Mutating a minibinder against a LuxR family regulator

A phenylalanine stands on a helix of the target, a LuxR family transcriptional regulator from Bacteroidota, flanked by methionines and ringed by polar side chains. An 80-residue minibinder covers this site with two helices and a strand. Every structure and every verdict on binding here comes from calculation, with no experiment behind it.

Target sequence: MNKIDKKQLKAEFLDSKPLMGVLTIYNRVENKTYIADSLNLTALSNRIRFMLNMGQFDNKNLQADWNQLGEGNFLFENAVIIPFENDKIIDYKRVVHHAATELKSKVSETTSIY

Starting binder: SGKKKLERRTVKFSKKNLEYFLKWEKDAKDDEERKEVKKGFKDYIKIYDLAVKKLIKDGKIKDKKQIEDGTTVEIDVEVD

Computed backbone of the complex, before any changes:
Amino acid sequence: MNKIDKKQLKAEFLDSKPLMGVLTIYNRVENKTYIADSLNLTALSNRIRFMLNMGQFDNKNLQADWNQLGEGNFLFENAVIIPFENDKIIDYKRVVHHAATELKSKVSETTSIY
Amino acid sequence: SGKKKLERRTVKFSKKNLEYFLKWEKDAKDDEERKEVKKGFKDYIKIYDLAVKKLIKDGKIKDKKQIEDGTTVEIDVEVD
Repeated sequence: MNKIDKKQLKAEFLDSKPLMGVLTIYNRVENKTYIADSLNLTALSNRIRFMLNMGQFDNKNLQADWNQLGEGNFLFENAVIIPFENDKIIDYKRVVHHAATELKSKVSETTSIY
Repeated sequence: SGKKKLERRTVKFSKKNLEYFLKWEKDAKDDEERKEVKKGFKDYIKIYDLAVKKLIKDGKIKDKKQIEDGTTVEIDVEVD
């Protein structure tokens, strides 16, 4: 392994980091959006789908619409992706939370928020 | 108290639901997230069992092999 250079080690480190940012789930029938920040967007997306199908999701309004309309009427998007910067000390929890708050304010102008 | 609160939950039987769990499990990167994954699976098994029993009790199926994709059922689940 002595032929691994700094570029390859950096790429492997960055590739191992989960995507961070803001997930939106858009109800195309009712024009409503669910917004959540996360340090691990892919895990969040799959957890939410799993919980909704089990009737276990904590947002009761989204759960009710999911039950009535079915999964196919909801669009999951990583609306904001926050890049990882390994050369800086960054409070990513605050960053993704702030991004979600900003997105909620903007989206609420045209869409109901869950 | 000696009483537990019950909530009505709608459970959807989906072929994709195990896939969503396995992807969530695979993507979990830290110990706190893995703890949530383990709890989620435990809850899933309990809710799945309740849902199957409800369908049998209601005469909708005779065993779980008869459950069709997209079938929904309402069950009462113990919550805090």

The phenylalanine is target F50. Each mutant is made from the current lead, initially the starting binder, and judged against it. Mutations always refer to the binder.

The first mutant combines Y20->F and K29->Y. Y20, on the first helix, lies against target R49 and F50 and hydrogen bonds to target E71, while K29, in a loop, touches target P18. Predicted binding is greatly reduced. F20 retains the R49 and F50 contacts but loses E71, Y29 moves to target N40, and binder D27 loses its hydrogen bond to target T42. The missing hydroxyl is a plausible cause, though either mutation could contribute.

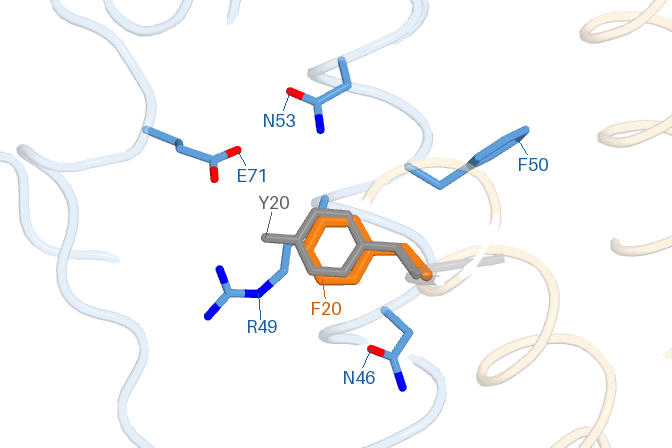
Y20->F near target R49, F50 and E71, with the old side chain gray, the new one orange and target residues blue. The close-ups each come from a single predicted structure, whose polar contacts are dashed; the text counts only contacts that most of the models share.

Next come K23->R, on the first helix against target N46, and I47->V, on the second against target M54 and Q56. Predicted binding is essentially unchanged, and the lead stays. R23 still meets N46. The shorter V47 reaches only M54, but binder R9 settles against Q56, perhaps compensating.

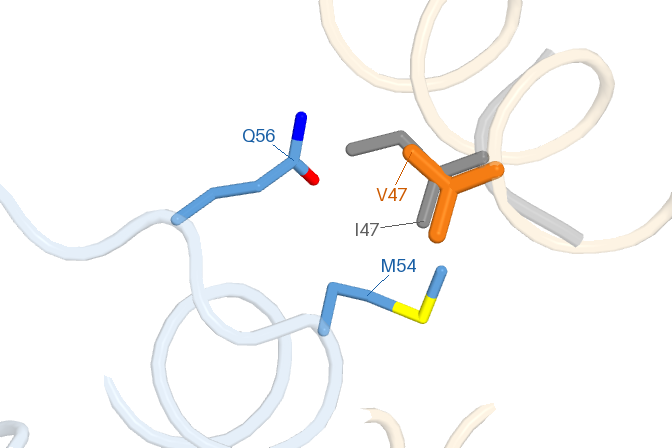
I47->V beside target M54 and Q56.

E33->D and G40->D both alter the second helix, where E33 hydrogen bonds to target N40 and G40 grazes target F50 and M51. The calculation strongly disfavors this mutant. D33 has no steady partner, and binder W24 loses target N46, although D40 gains a salt bridge to target R47 and rests on M51. That bridge may not repay the lost hydrogen bond or the cost of placing a charge beside nonpolar residues.

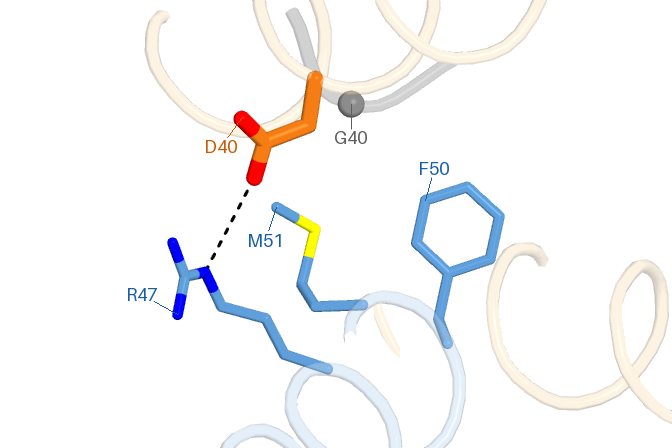
G40->D near target R47, F50 and M51.

T10->Q changes a strand residue that pairs its backbone with target G55 and touches target N67. It comes with S14->L, in a loop that skims target N53. Predicted affinity is far lower. The binder can no longer be placed reliably, so there are no new contacts to explain the loss.

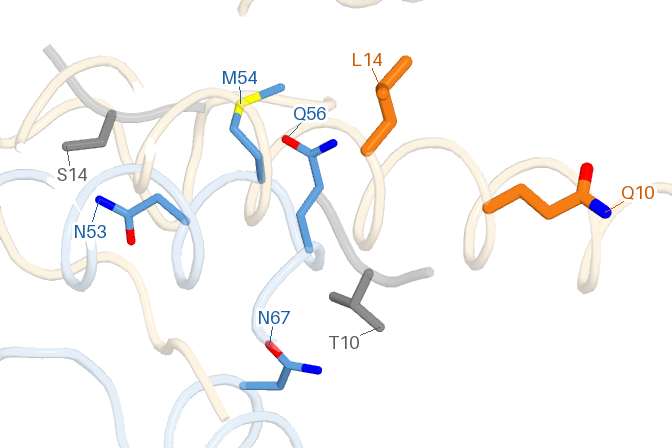
T10->Q and S14->L overlaid on the lead's pose, near target N53, M54, Q56 and N67.

Y44->L and I47->W redistribute bulk along the second helix. Y44 covers target F50 and M54, and I47 adjoins target M54 and Q56. The pair is predicted to diminish binding sharply. No dependable pose emerges; tryptophan may crowd the surface, or branched leucine may fit it poorly.

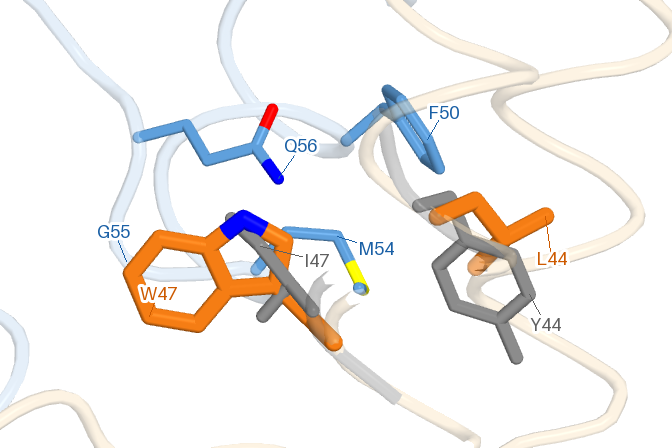
Y44->L and I47->W near target F50, M54 and Q56.

Another mutant introduces aromatic rings through R9->F, which brushes target G55 and Q56 from the strand, and K23->Y, beside target N46. It is far inferior by the score. F9 lies against G55 and Q56, and Y23 keeps N46, but binder Y20 no longer packs against target E71, I47 leaves target M54, and D27 loses its bond to target T42. The rings may be accommodated at the expense of the wider fit.

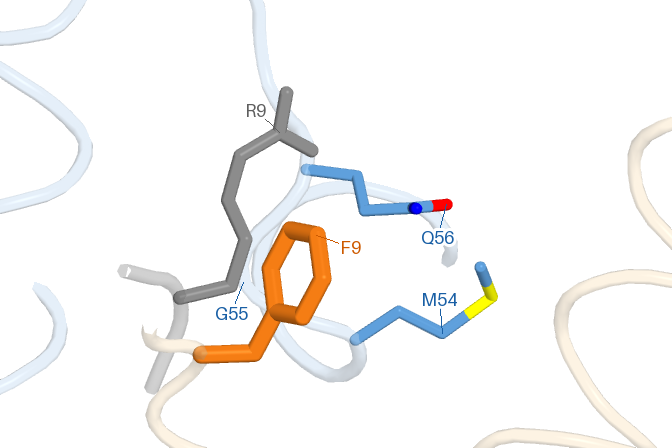
R9->F beside target M54, G55 and Q56.

T10->N revisits the strand position at target G55 and N67, together with D43->T, which only skims target Q56. Predicted affinity is lower. Yet N10 preserves the old contacts, T43 rests on Q56, and binder R9 gains a hydrogen bond to Q56, so the contacts do not explain the result. One possibility is that threonine suits a strand better than asparagine or glutamine does.

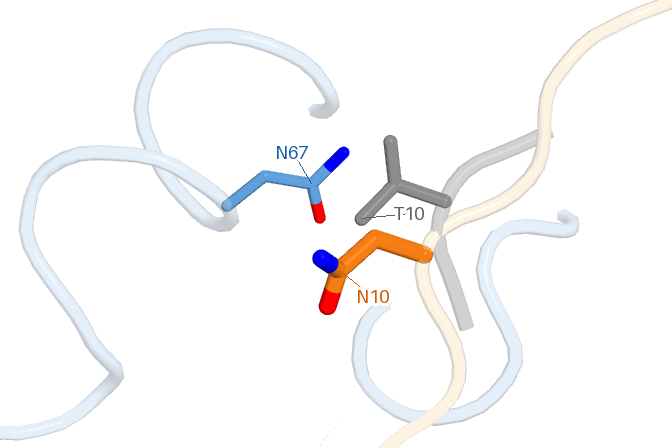
T10->N beside target N67.

F13->I changes a strand residue with no steady target partner, and G40->A adds a methyl group at the edge of target F50 and M51. Predicted binding is improved, and both mutations enter the current lead. Neither position gains contacts, but binder E36 now forms a salt bridge with target R47, while D27 loses its bond to target T42. Alanine may steady the helix, or isoleucine may adjust the binder's own packing; the effects cannot be separated.

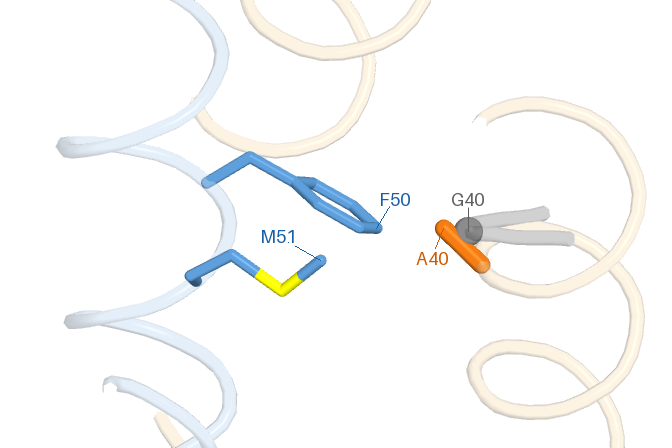
G40->A beside target F50 and M51.

In this lead, E7 forms a salt bridge with target K60, as E36 does with target R47. The mutant carrying E7->K and E36->A is disfavored by the calculation. K7 puts a positive charge near K60, and A36 makes no steady contact. A new bridge from binder K12 to target E71 apparently fails to offset the lost charge pairing.

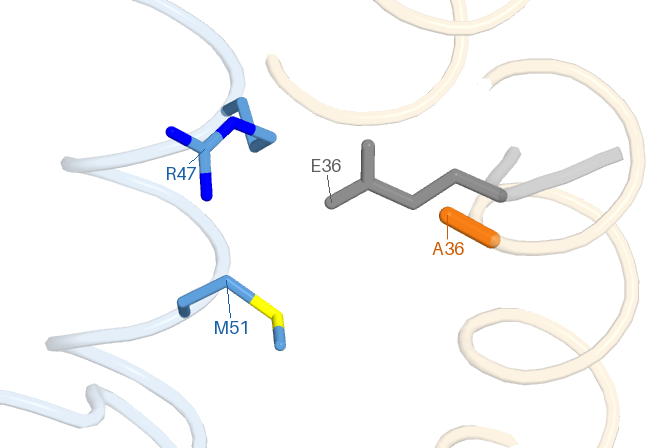
E36->A near target R47 and M51.

D27->L replaces a residue that touches target A43 and makes a backbone hydrogen bond to target N40, while D43->N removes a charge at the fringe of target Q56. Predicted binding is about the same, and neither mutation is kept. L27 gives up the hydrogen bond but lies against target T42 and A43, possibly an even trade. N43 remains peripheral.

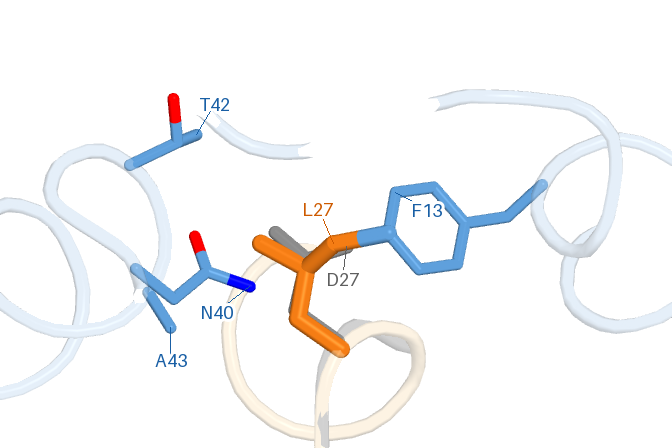
D27->L near target N40, T42 and A43, with the old binder overlaid on the new pose.

K12->I alters a strand residue that rests on target N53 and pairs with its backbone, and A40->S adds a hydroxyl at the margin of target F50 and M51. The calculation shows no clear preference, so the lead stands. Both positions keep their contacts, and binder D43 gains a hydrogen bond to target Q56. Backbone pairing presumably does not need lysine, and serine is still small.

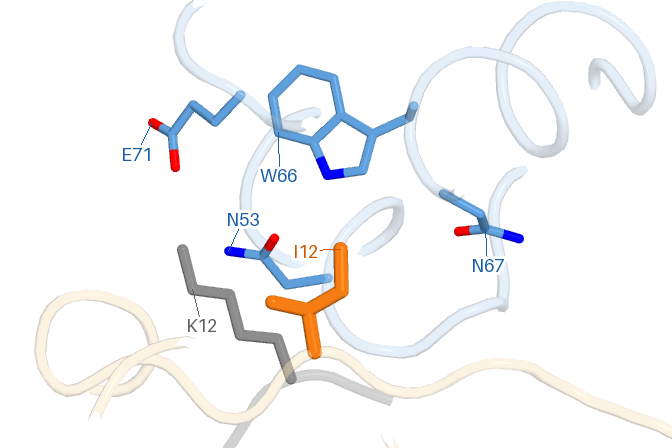
K12->I near target N53, W66, N67 and E71.

N17->V and D27->I put branched nonpolar residues into the first helix. N17 touches target F50 and hydrogen bonds to target N53, and D27 meets target N40 and A43. Predicted binding is severely reduced, and the pose becomes uncertain. Because leucine is tolerated at position 27, suspicion falls on the loss of N17, but valine and isoleucine both branch close to the backbone and could each unsettle the helix.

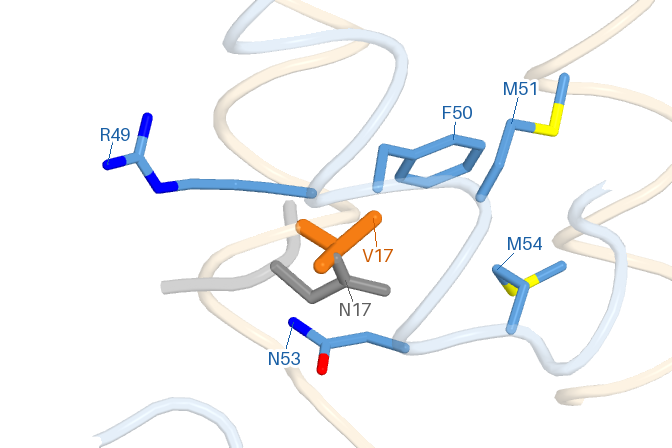
N17->V overlaid on the lead's pose, near target F50, N53 and M54.

D27->Q places a longer, neutral side chain by target N40 and A43, while Y44->M replaces the ring lying on target F50 and M54. The pair is predicted to boost binding, and this mutant becomes the current lead. Q27 keeps the old contacts, touches target T42, and adds hydrogen bonds to target N46 and the A43 backbone. M44 still covers F50 and M54, and binder Y48 now reaches M54 too. Glutamine's reach and methionine's flexibility may both help, but neither is tested alone.

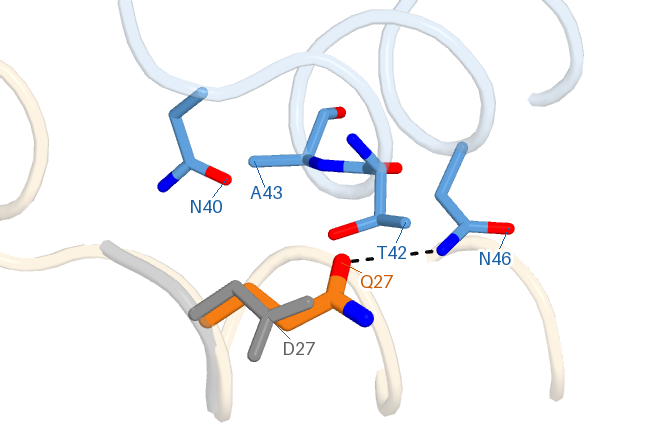
D27->Q among target N40, T42, A43 and N46.

K12->H, at the strand's pairing with target N53, is combined with W24->S, where tryptophan spans target A43, N46, R47, F50 and M51. Predicted affinity is much lower. H12 keeps its pairing and adds target W66, but S24 holds only N46 and R47. Other contacts shift: binder E33 gains a bridge to R47, for example, while V11 loses target M54. Removing the broad indole from the nonpolar patch is the likelier cause.

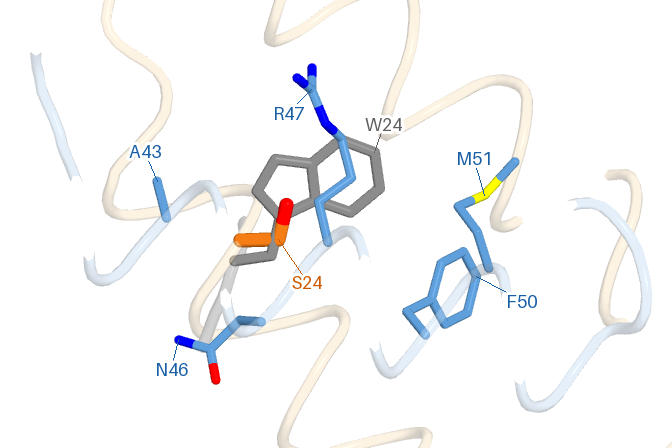
W24->S against target A43, N46, R47, F50 and M51.

F21->Y adds a hydroxyl to a ring resting on target F50, and A40->E lengthens the side chain that grazes target F50 and M51. This mutant is markedly inferior by the score and has no reliable pose. Both mutations bring polar groups to a nonpolar surface. The result echoes the aspartate mutant at position 40, though neither acid is tested alone.

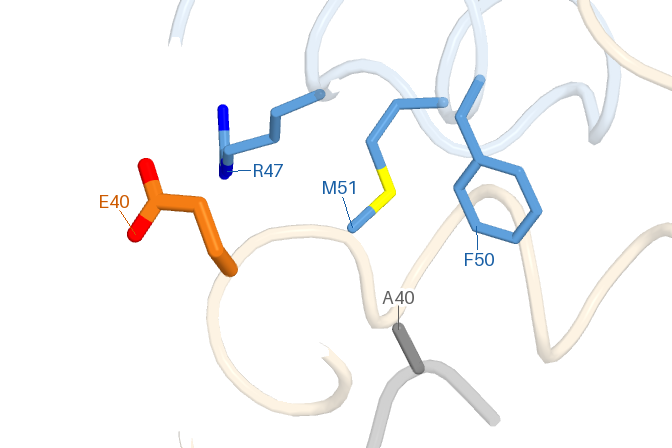
A40->E overlaid on the lead's pose, near target R47, F50 and M51.

E7->Q neutralizes the partner of target K60, and K23->E reverses the charge beside target N46. Predicted binding is effectively unchanged, and the lead is retained. Q7 only brushes K60, while E23 still meets N46. The K60 bridge thus seems dispensable, suggesting that the earlier E7->K and E36->A mutant suffers from repulsion, loss of the R47 bridge, or both.

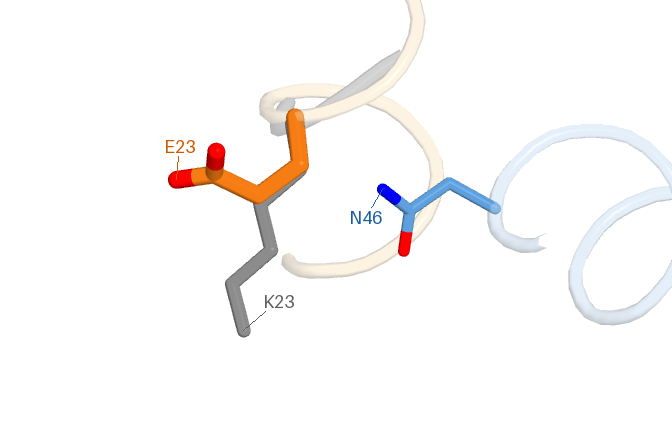
K23->E beside target N46.

The best design overall carries F13->I, D27->Q, G40->A and Y44->M. It is far superior to the starting binder by the score, and its interface is predicted with confidence.

Final binder: SGKKKLERRTVKISKKNLEYFLKWEKQAKDDEERKEVKKAFKDMIKIYDLAVKKLIKDGKIKDKKQIEDGTTVEIDVEVD

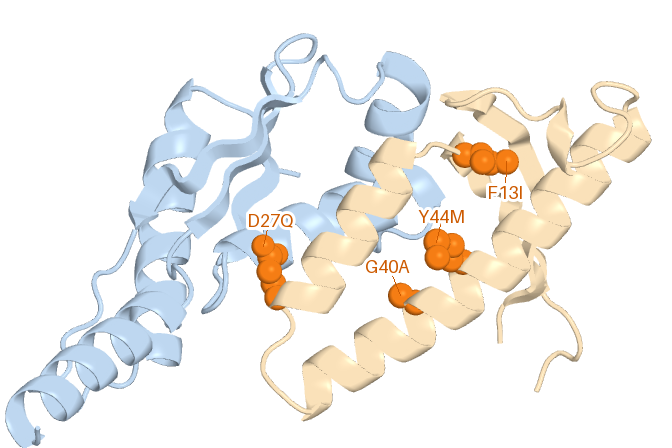
The final complex, with the target pale blue, the binder pale orange and the mutated side chains as orange spheres.

The predictions favor a binder that covers target F50, M51 and M54 with nonpolar side chains: a broad aromatic at W24, supported by F21, V11, M44, I47 and Y48. Around this core they favor polar groups that reach their partners, with binder N17 meeting target N53, Y20 meeting target E71, Q27 meeting target A43 and N46, and E36 meeting target R47. Binder positions 10 and 12 supply backbone pairing to target G55 and N53, with threonine apparently preferred at 10.

Since the mutations come in pairs, these preferences remain inferences. The calculations favor keeping binder position 40 small and uncharged, and they accept either charge at 23. They argue against shrinking W24, replacing the hydrogen bonding groups at 17 and 20, adding large rings at 9, 23 or 47, and setting a positive charge opposite target K60.